How do you grip a protein surface that mixes aromatic rings, charged side chains and exposed backbone? Rings call for close nonpolar packing, while charges and backbone groups need partners to replace the water they lose. That is the problem posed by our target, a nitroreductase family deazaflavin-dependent oxidoreductase from Anaerolineae.

Here is the target: MEDRSEIPFLYLTTTGWKSGQPHQIEIWFTALEDCFYIIAERGEKTHWVQNVRRQPAITFRVGEQMFKGTARMVEAEQEPQLHRQIQALSEAKYGWGDGLVVELKPKQKV

And here is our starting minibinder, 88 residues long: SLEERKRRIDEELRRLLALGPAAKPFLGAALRRIVRQIEDAGSDEEREEVERHLRRALESYRAQRERAPPEERRTYDDVIGVILQALN

Predicted structure:
Amino acid sequence: MEDRSEIPFLYLTTTGWKSGQPHQIEIWFTALEDCFYIIAERGEKTHWVQNVRRQPAITFRVGEQMFKGTARMVEAEQEPQLHRQIQALSEAKYGWGDGLVVELKPKQKV
Amino acid sequence: SLEERKRRIDEELRRLLALGPAAKPFLGAALRRIVRQIEDAGSDEEREEVERHLRRALESYRAQRERAPPEERRTYDDVIGVILQALN
């Protein structure tokens, strides 16, 4: 069960890996414990995934709260319980949970 | 064909909107079908045109959401979310 069940979208700002420019996306998300999770249906071909891989320091907003934090991939083979749990949360919230799972760990409220 | 891919996308989105609150269990299947239209496009140019079509649809559904009664806005957010997930 995520903290903001009525909030549908998170706003993630990444650094473009070629351009160096900020890129903001609007995306479905879930929350678990102290972290937020987003899923890329198109996997590794996804531009924001590529940006995060080059620069994992990110900024994101949920509702009224802005965070600085870090992004990391959650791999099913290495973290099968967490991966299944995030897929289930996303399935419950949006009817969908397949794809590349990315954890957004807040480090600082902004 | 490119026009057939666009038509399939429009049909998926209209079906979700028509289902209203009952759309939730179908969002994933619709998302997968729409992403398939992007990925199966026959060239980079066709893929970019499918993606542009989705961006036009996004603007249209956002405008409709703003005009909709508050109780209907969740369904528009679901449709908008599918488009955003397909484009992300």

Every structure and outcome that follows is computed by a predictive model, and none is measured in an assay.

The binder's second helix lies against target Y94, W96, E41 and R42. Its third helix makes salt bridges to target R42 and E26, and its fourth covers the strands carrying target F9 and W28. We compare each mutant of the binder with the baseline, the best design so far.

## Mutant 1: positions 24 and 81

We begin with K to P at position 24 and G to A at position 81, a pair predicted to weaken binding greatly. In helix 2, the lysine hydrogen-bonds to the backbone of target A92 and K93, whereas proline only grazes target Y94. In helix 4, alanine presses against target F9 and W28, and nearby binder Q85 loses its hydrogen bond to the W28 backbone. Either change could be responsible.

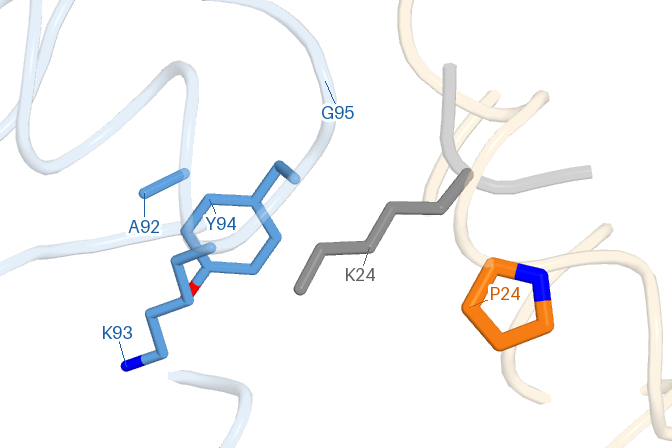
K to P at position 24, with the old side chain gray, the new one orange, and target A92, K93, Y94 and G95 blue. Dashes in these pictures mark polar contacts in a single prediction; the description keeps to bonds found in a majority of the models.

## Mutant 2: positions 28 and 88

Next come G to L at position 28 and N to R at position 88. This mutant is predicted to bind far worse. The glycine sits beside target G95 and W96, and the terminal asparagine hydrogen-bonds to the backbone of target E26. Larger residues may not fit, but the binder cannot be placed reliably enough to tell.

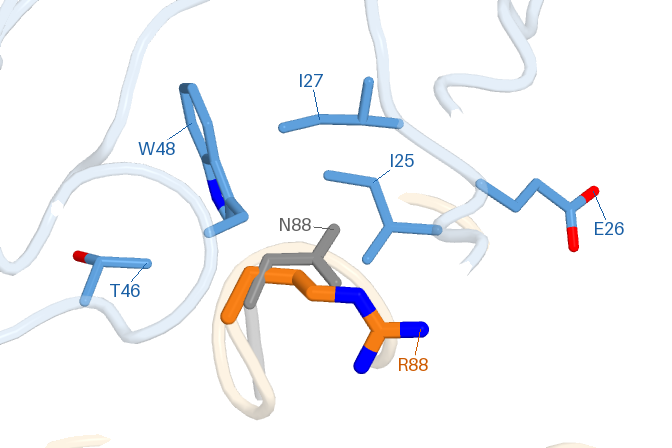
N to R at position 88, with target I25, E26, I27, T46 and W48.

## Mutant 3: positions 39 and 81

E to R at position 39, together with G to L at position 81, is predicted to be strongly deleterious. No trustworthy complex emerges, so we must infer from the baseline: arginine might repel the neighboring target R42, and leucine might collide with target F9 and W28.

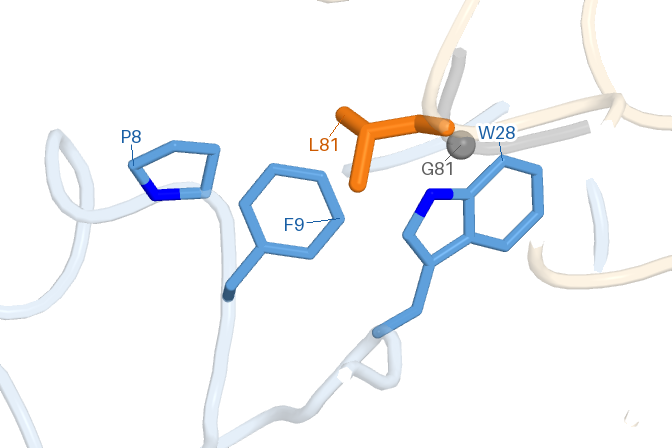
G to L at position 81, with target P8, F9 and W28.

## Mutant 4: positions 32 and 87

Now take R to G at position 32 and L to Y at position 87. The pair is predicted to be neutral, and the baseline stays. A salt bridge to target D98 disappears, and tyrosine finds no lasting partner where leucine brushes target R42. The bridge seems dispensable, although a new contact between binder Q85 and target I27 may compensate.

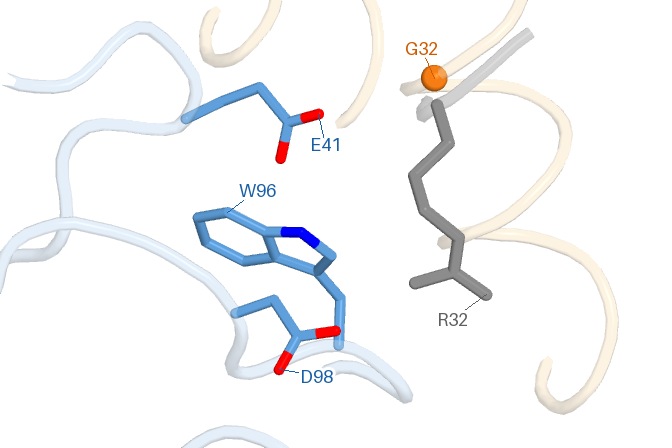
R to G at position 32, with target E41, W96 and D98.

## Mutant 5: positions 35 and 81

With V to Q at position 35 and G to Y at position 81, binding is predicted to weaken sharply. The bound arrangement is too uncertain to read. Glutamine replaces a valine resting on target E41 and R42, while tyrosine brings a whole ring into what may be a tight space beside target F9 and W28.

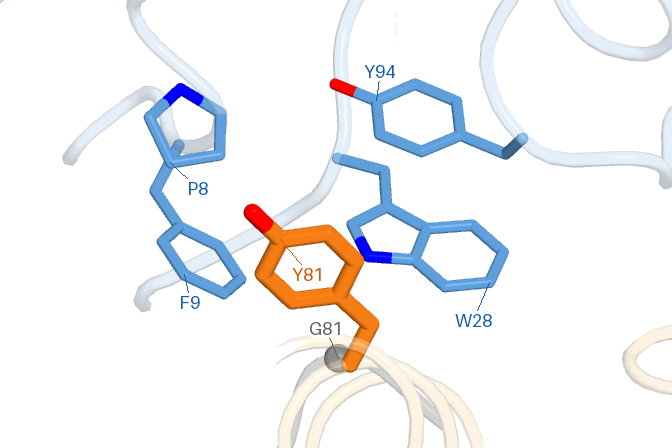
G to Y at position 81, with target P8, F9, W28 and Y94.

## Mutant 6: positions 31 and 84

What about L to Y at position 31 and L to I at position 84? The mutant is predicted to bind much worse. Both positions keep their target partners, E41 and W96 for the first, F9 and E26 for the second. Yet binder V35 loses its packing, and binder E51 its salt bridge to target R42. Perhaps the new shapes shift how the helices sit.

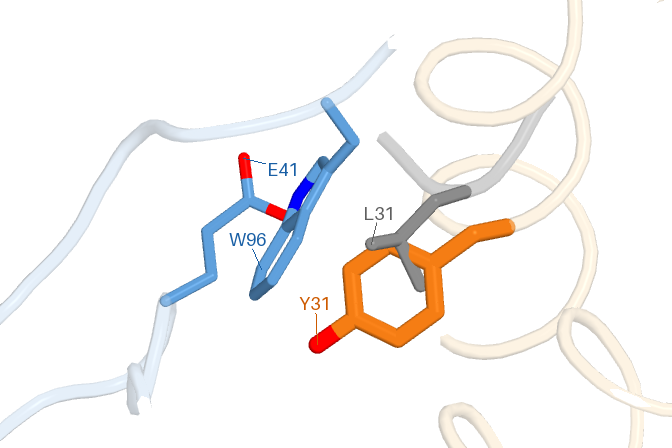
L to Y at position 31, with target E41 and W96.

## Mutant 7: positions 51 and 84

E to F at position 51 and L to M at position 84 are together predicted to be highly deleterious. Phenylalanine cannot make the salt bridge from helix 3 to target R42. Methionine stays against target E26 but lets go of F9. A charge pair and a nonpolar contact vanish together, so we cannot divide the cost.

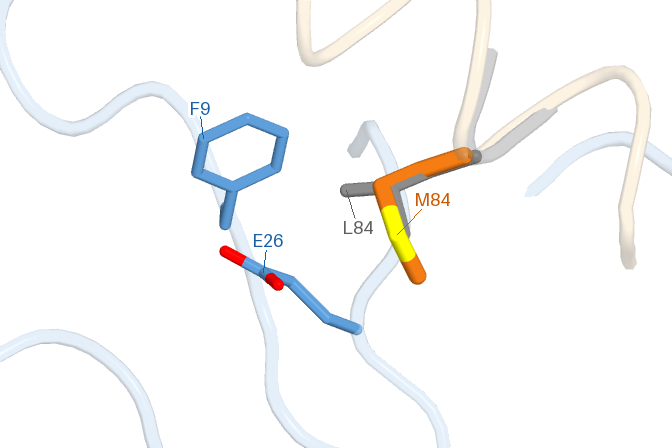
L to M at position 84, with target F9 and E26.

## Mutant 8: positions 81 and 88

Combining G to A at position 81 with N to Q at position 88 is predicted to weaken binding severely. Glutamine preserves the asparagine's contacts and adds target W48. Alanine again meets target F9 and W28, and again binder D77 leaves F9 and binder Q85 loses its bond to the W28 backbone. Even a methyl group may wedge helix 4 out of place.

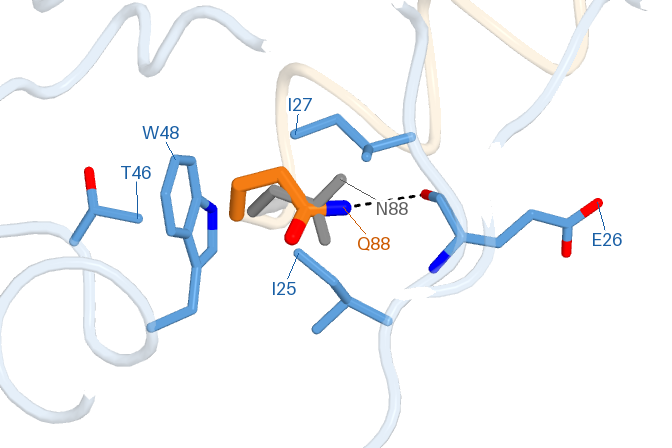
N to Q at position 88, with target I25, E26, I27, T46 and W48.

## Mutant 9: positions 28 and 88

Here we have G to L at position 28 and N to M at position 88, predicted to bind far worse. Leucine reaches target W96, but methionine, whose side chain has no donor, drops the hydrogen bond to target E26. Binder E51 also parts from target R42, suggesting a disturbance that spreads across the interface.

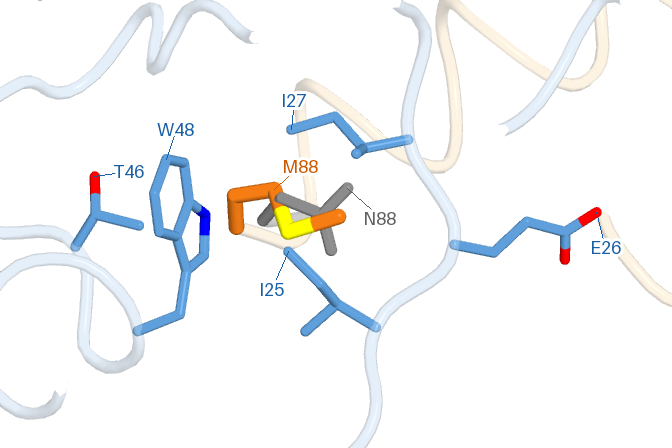
N to M at position 88, with target I25, E26, I27, T46 and W48.

## Mutant 10: positions 19 and 88

L to A at position 19 with N to Q at position 88 is predicted to be neutral, so the starting design remains our baseline. Position 19, in helix 1, has no stable target contact either way. Glutamine keeps the bond to the target E26 backbone and trades target I25 for W48. Its tolerance here points to alanine 81 as the likelier problem in mutant 8.

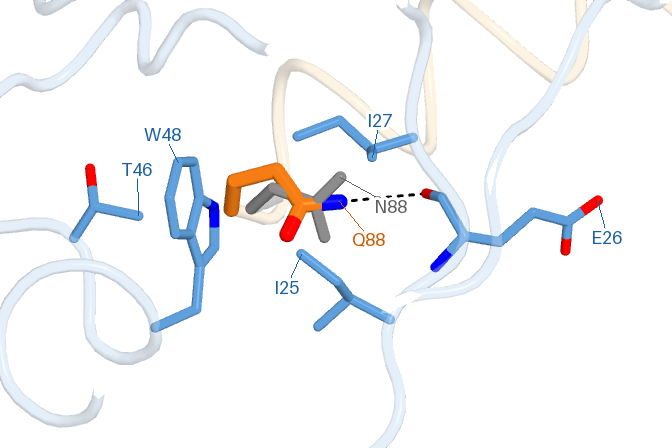
N to Q at position 88, with target I25, E26, I27, T46 and W48.

## Mutant 11: positions 22 and 77

Now consider A to N at position 22 and D to L at position 77. The pair is predicted to be beneficial, and both substitutions enter the baseline. Position 22, in a loop, has no persistent target partner before or after. In helix 4, aspartate lies against target P8 and F9, and leucine against F9. A hydrocarbon plausibly suits that ring better than a carboxylate does, although neither substitution is tested alone.

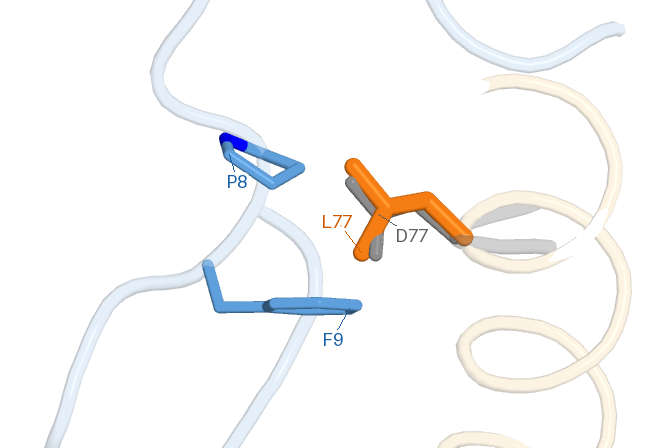
D to L at position 77, with target P8 and F9.

## Mutant 12: positions 24 and 88

On this baseline, K to E at position 24 and N to M at position 88 are predicted to weaken binding. Lysine hydrogen-bonds to the backbone of target A92, whereas glutamate merely skims that region. Methionine retains packing with target I25 and I27 but forfeits the bond to E26. Losing these backbone attachments is a reasonable explanation.

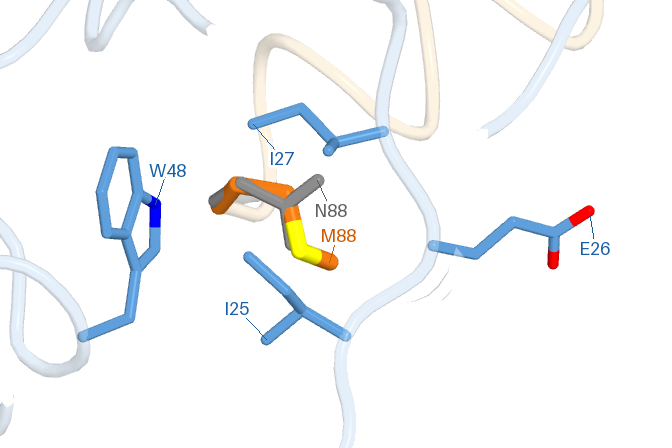
N to M at position 88, with target I25, E26, I27 and W48.

## Mutant 13: positions 31 and 38

L to N at position 31 and I to Q at position 38 make a pair predicted to be strongly deleterious. The new amides in helix 2 hydrogen-bond to target E41 and R42, respectively. However, position 31 no longer covers target W96, and binder E51 loses its bridge to R42. The added bonds apparently do not repay those losses.

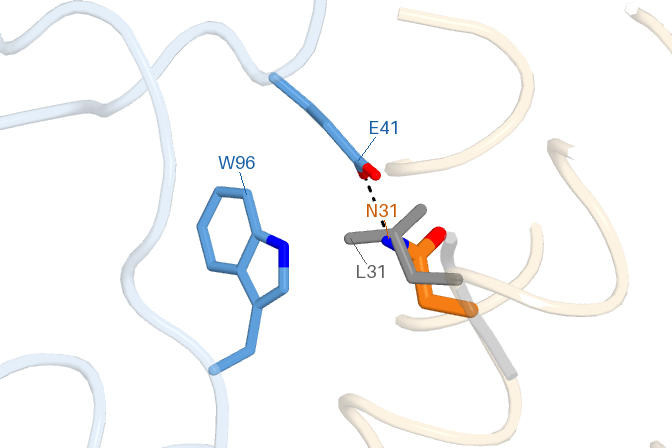
L to N at position 31, with target E41 and W96.

## Mutant 14: positions 32 and 84

With R to Y at position 32 and L to M at position 84, the design is predicted to bind much worse. The bridge to target D98 goes, and methionine again misses target F9. Since mutant 4 tolerates losing that bridge, suspicion falls on methionine, though tyrosine may carry its own cost.

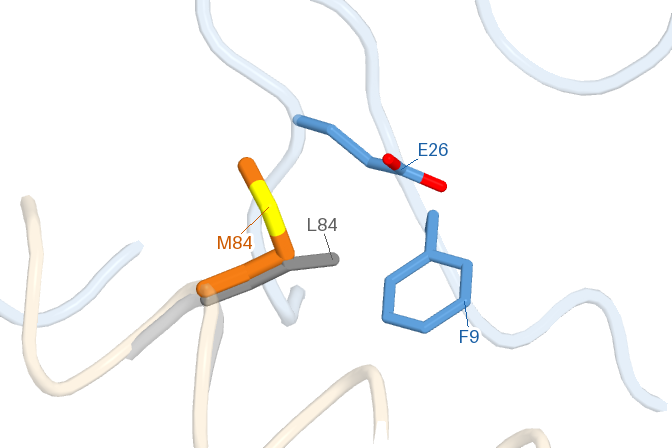
L to M at position 84, with target F9 and E26.

## Mutant 15: positions 26 and 27

F to H at position 26 and L to A at position 27 are together predicted to strengthen binding, and both are carried forward. Neither residue at position 26 engages the target steadily. Next door in helix 2, leucine's packing against target W28 gives way to alanine's faint contact with W28, Y94 and G95. These contacts do not explain the gain.

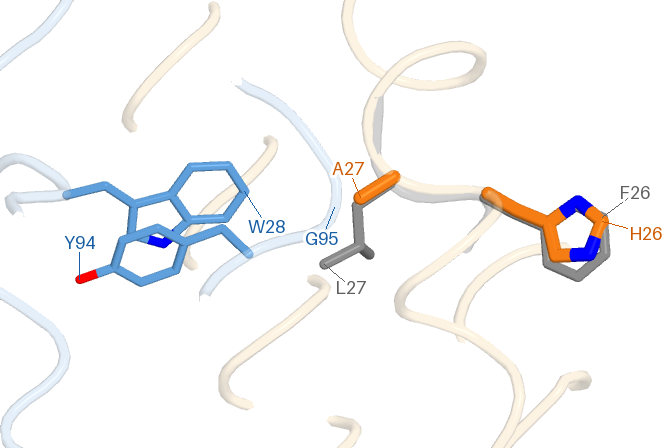
L to A at position 27 and F to H at position 26, with target W28, Y94 and G95.

## Mutant 16: positions 24 and 88

Next are K to F at position 24 and N to Q at position 88, jointly predicted to be deleterious. Phenylalanine lies against target R4, A92, Y94 and G95, but the hydrogen bond to A92 is gone. Glutamine keeps its bond to target E26, while binder I80 slips off target F9. Given mutant 10, removing the lysine is the more likely cause.

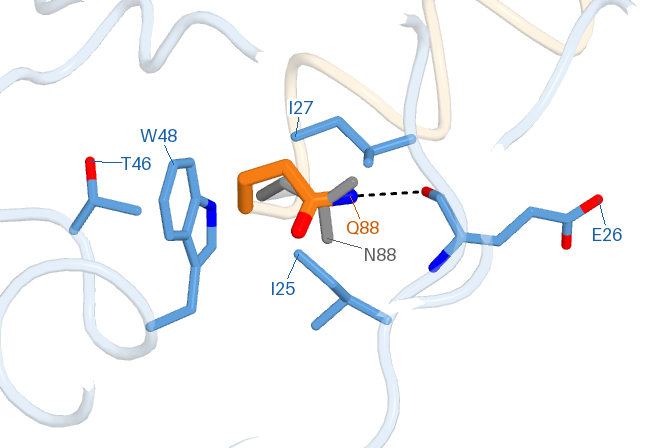
N to Q at position 88, with target I25, E26, I27, T46 and W48.

## Mutant 17: positions 31 and 74

Take L to I at position 31 and R to A at position 74. This mutant is predicted to bind better and becomes the baseline. Isoleucine keeps leucine's partners, target E41 and W96, and position 74, in helix 4, has no regular partner either way. Binder Q85 gains packing against W96, while binder K24 loses its bond to target A92 and binder V82 leaves target W28. The fit around W96 may improve, but the contacts give no clear answer.

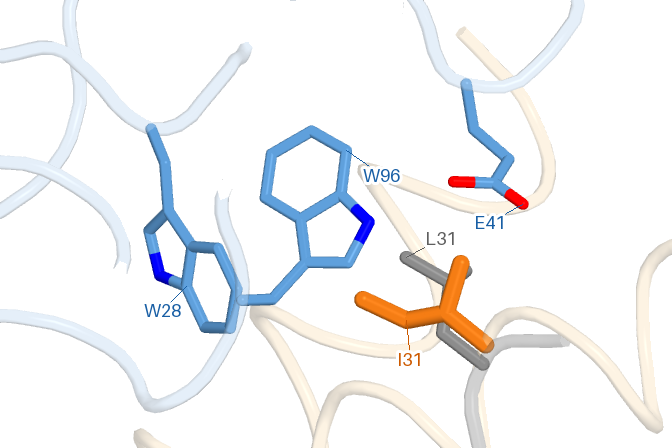
L to I at position 31, with target W28, E41 and W96.

## What this target wants

Mutant 17 is the best design overall and is predicted to bind far better than the start. It carries N22, H26, A27, I31, A74 and L77.

Here is its sequence: SLEERKRRIDEELRRLLALGPNAKPHAGAAIRRIVRQIEDAGSDEEREEVERHLRRALESYRAQRERAPPEERATYLDVIGVILQALN

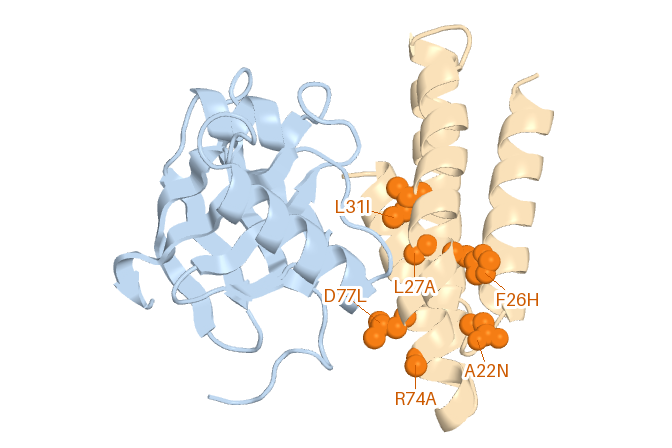
The final complex, with the target pale blue, the binder pale orange, and side chains that differ from the start as orange spheres.

The predictions favor aliphatic side chains over the target's rings: binder L77, I80 and L84 around target F9, and binder I31 against target W96. Binder V35 extends this packing to target E41 and R42, and binder Q85 nestles against target I27, W28 and W96. Glycine is favored at binder positions 81 and 28, the latter making a backbone-to-backbone hydrogen bond with target G95. Every mutant that enlarges either is predicted to bind far worse, although each carries a second substitution.

Around this core, the predictions favor specific polar partners. Binder K24 hydrogen-bonds to the backbone of target K93, and binder N88 to that of target E26, with glutamine apparently an acceptable alternative at 88. Binder E39 and E51 pair with target R42, E39 also reaches target K45, and binder R62 pairs with target E26.

As far as paired substitutions can tell us, the predictions argue against tyrosine or asparagine at binder position 31, replacing leucine at 84, and giving up the polar groups at 24, 51 and 88. They favor a binder that covers the rings without crowding them and keeps a partner for target R42 and the exposed backbone.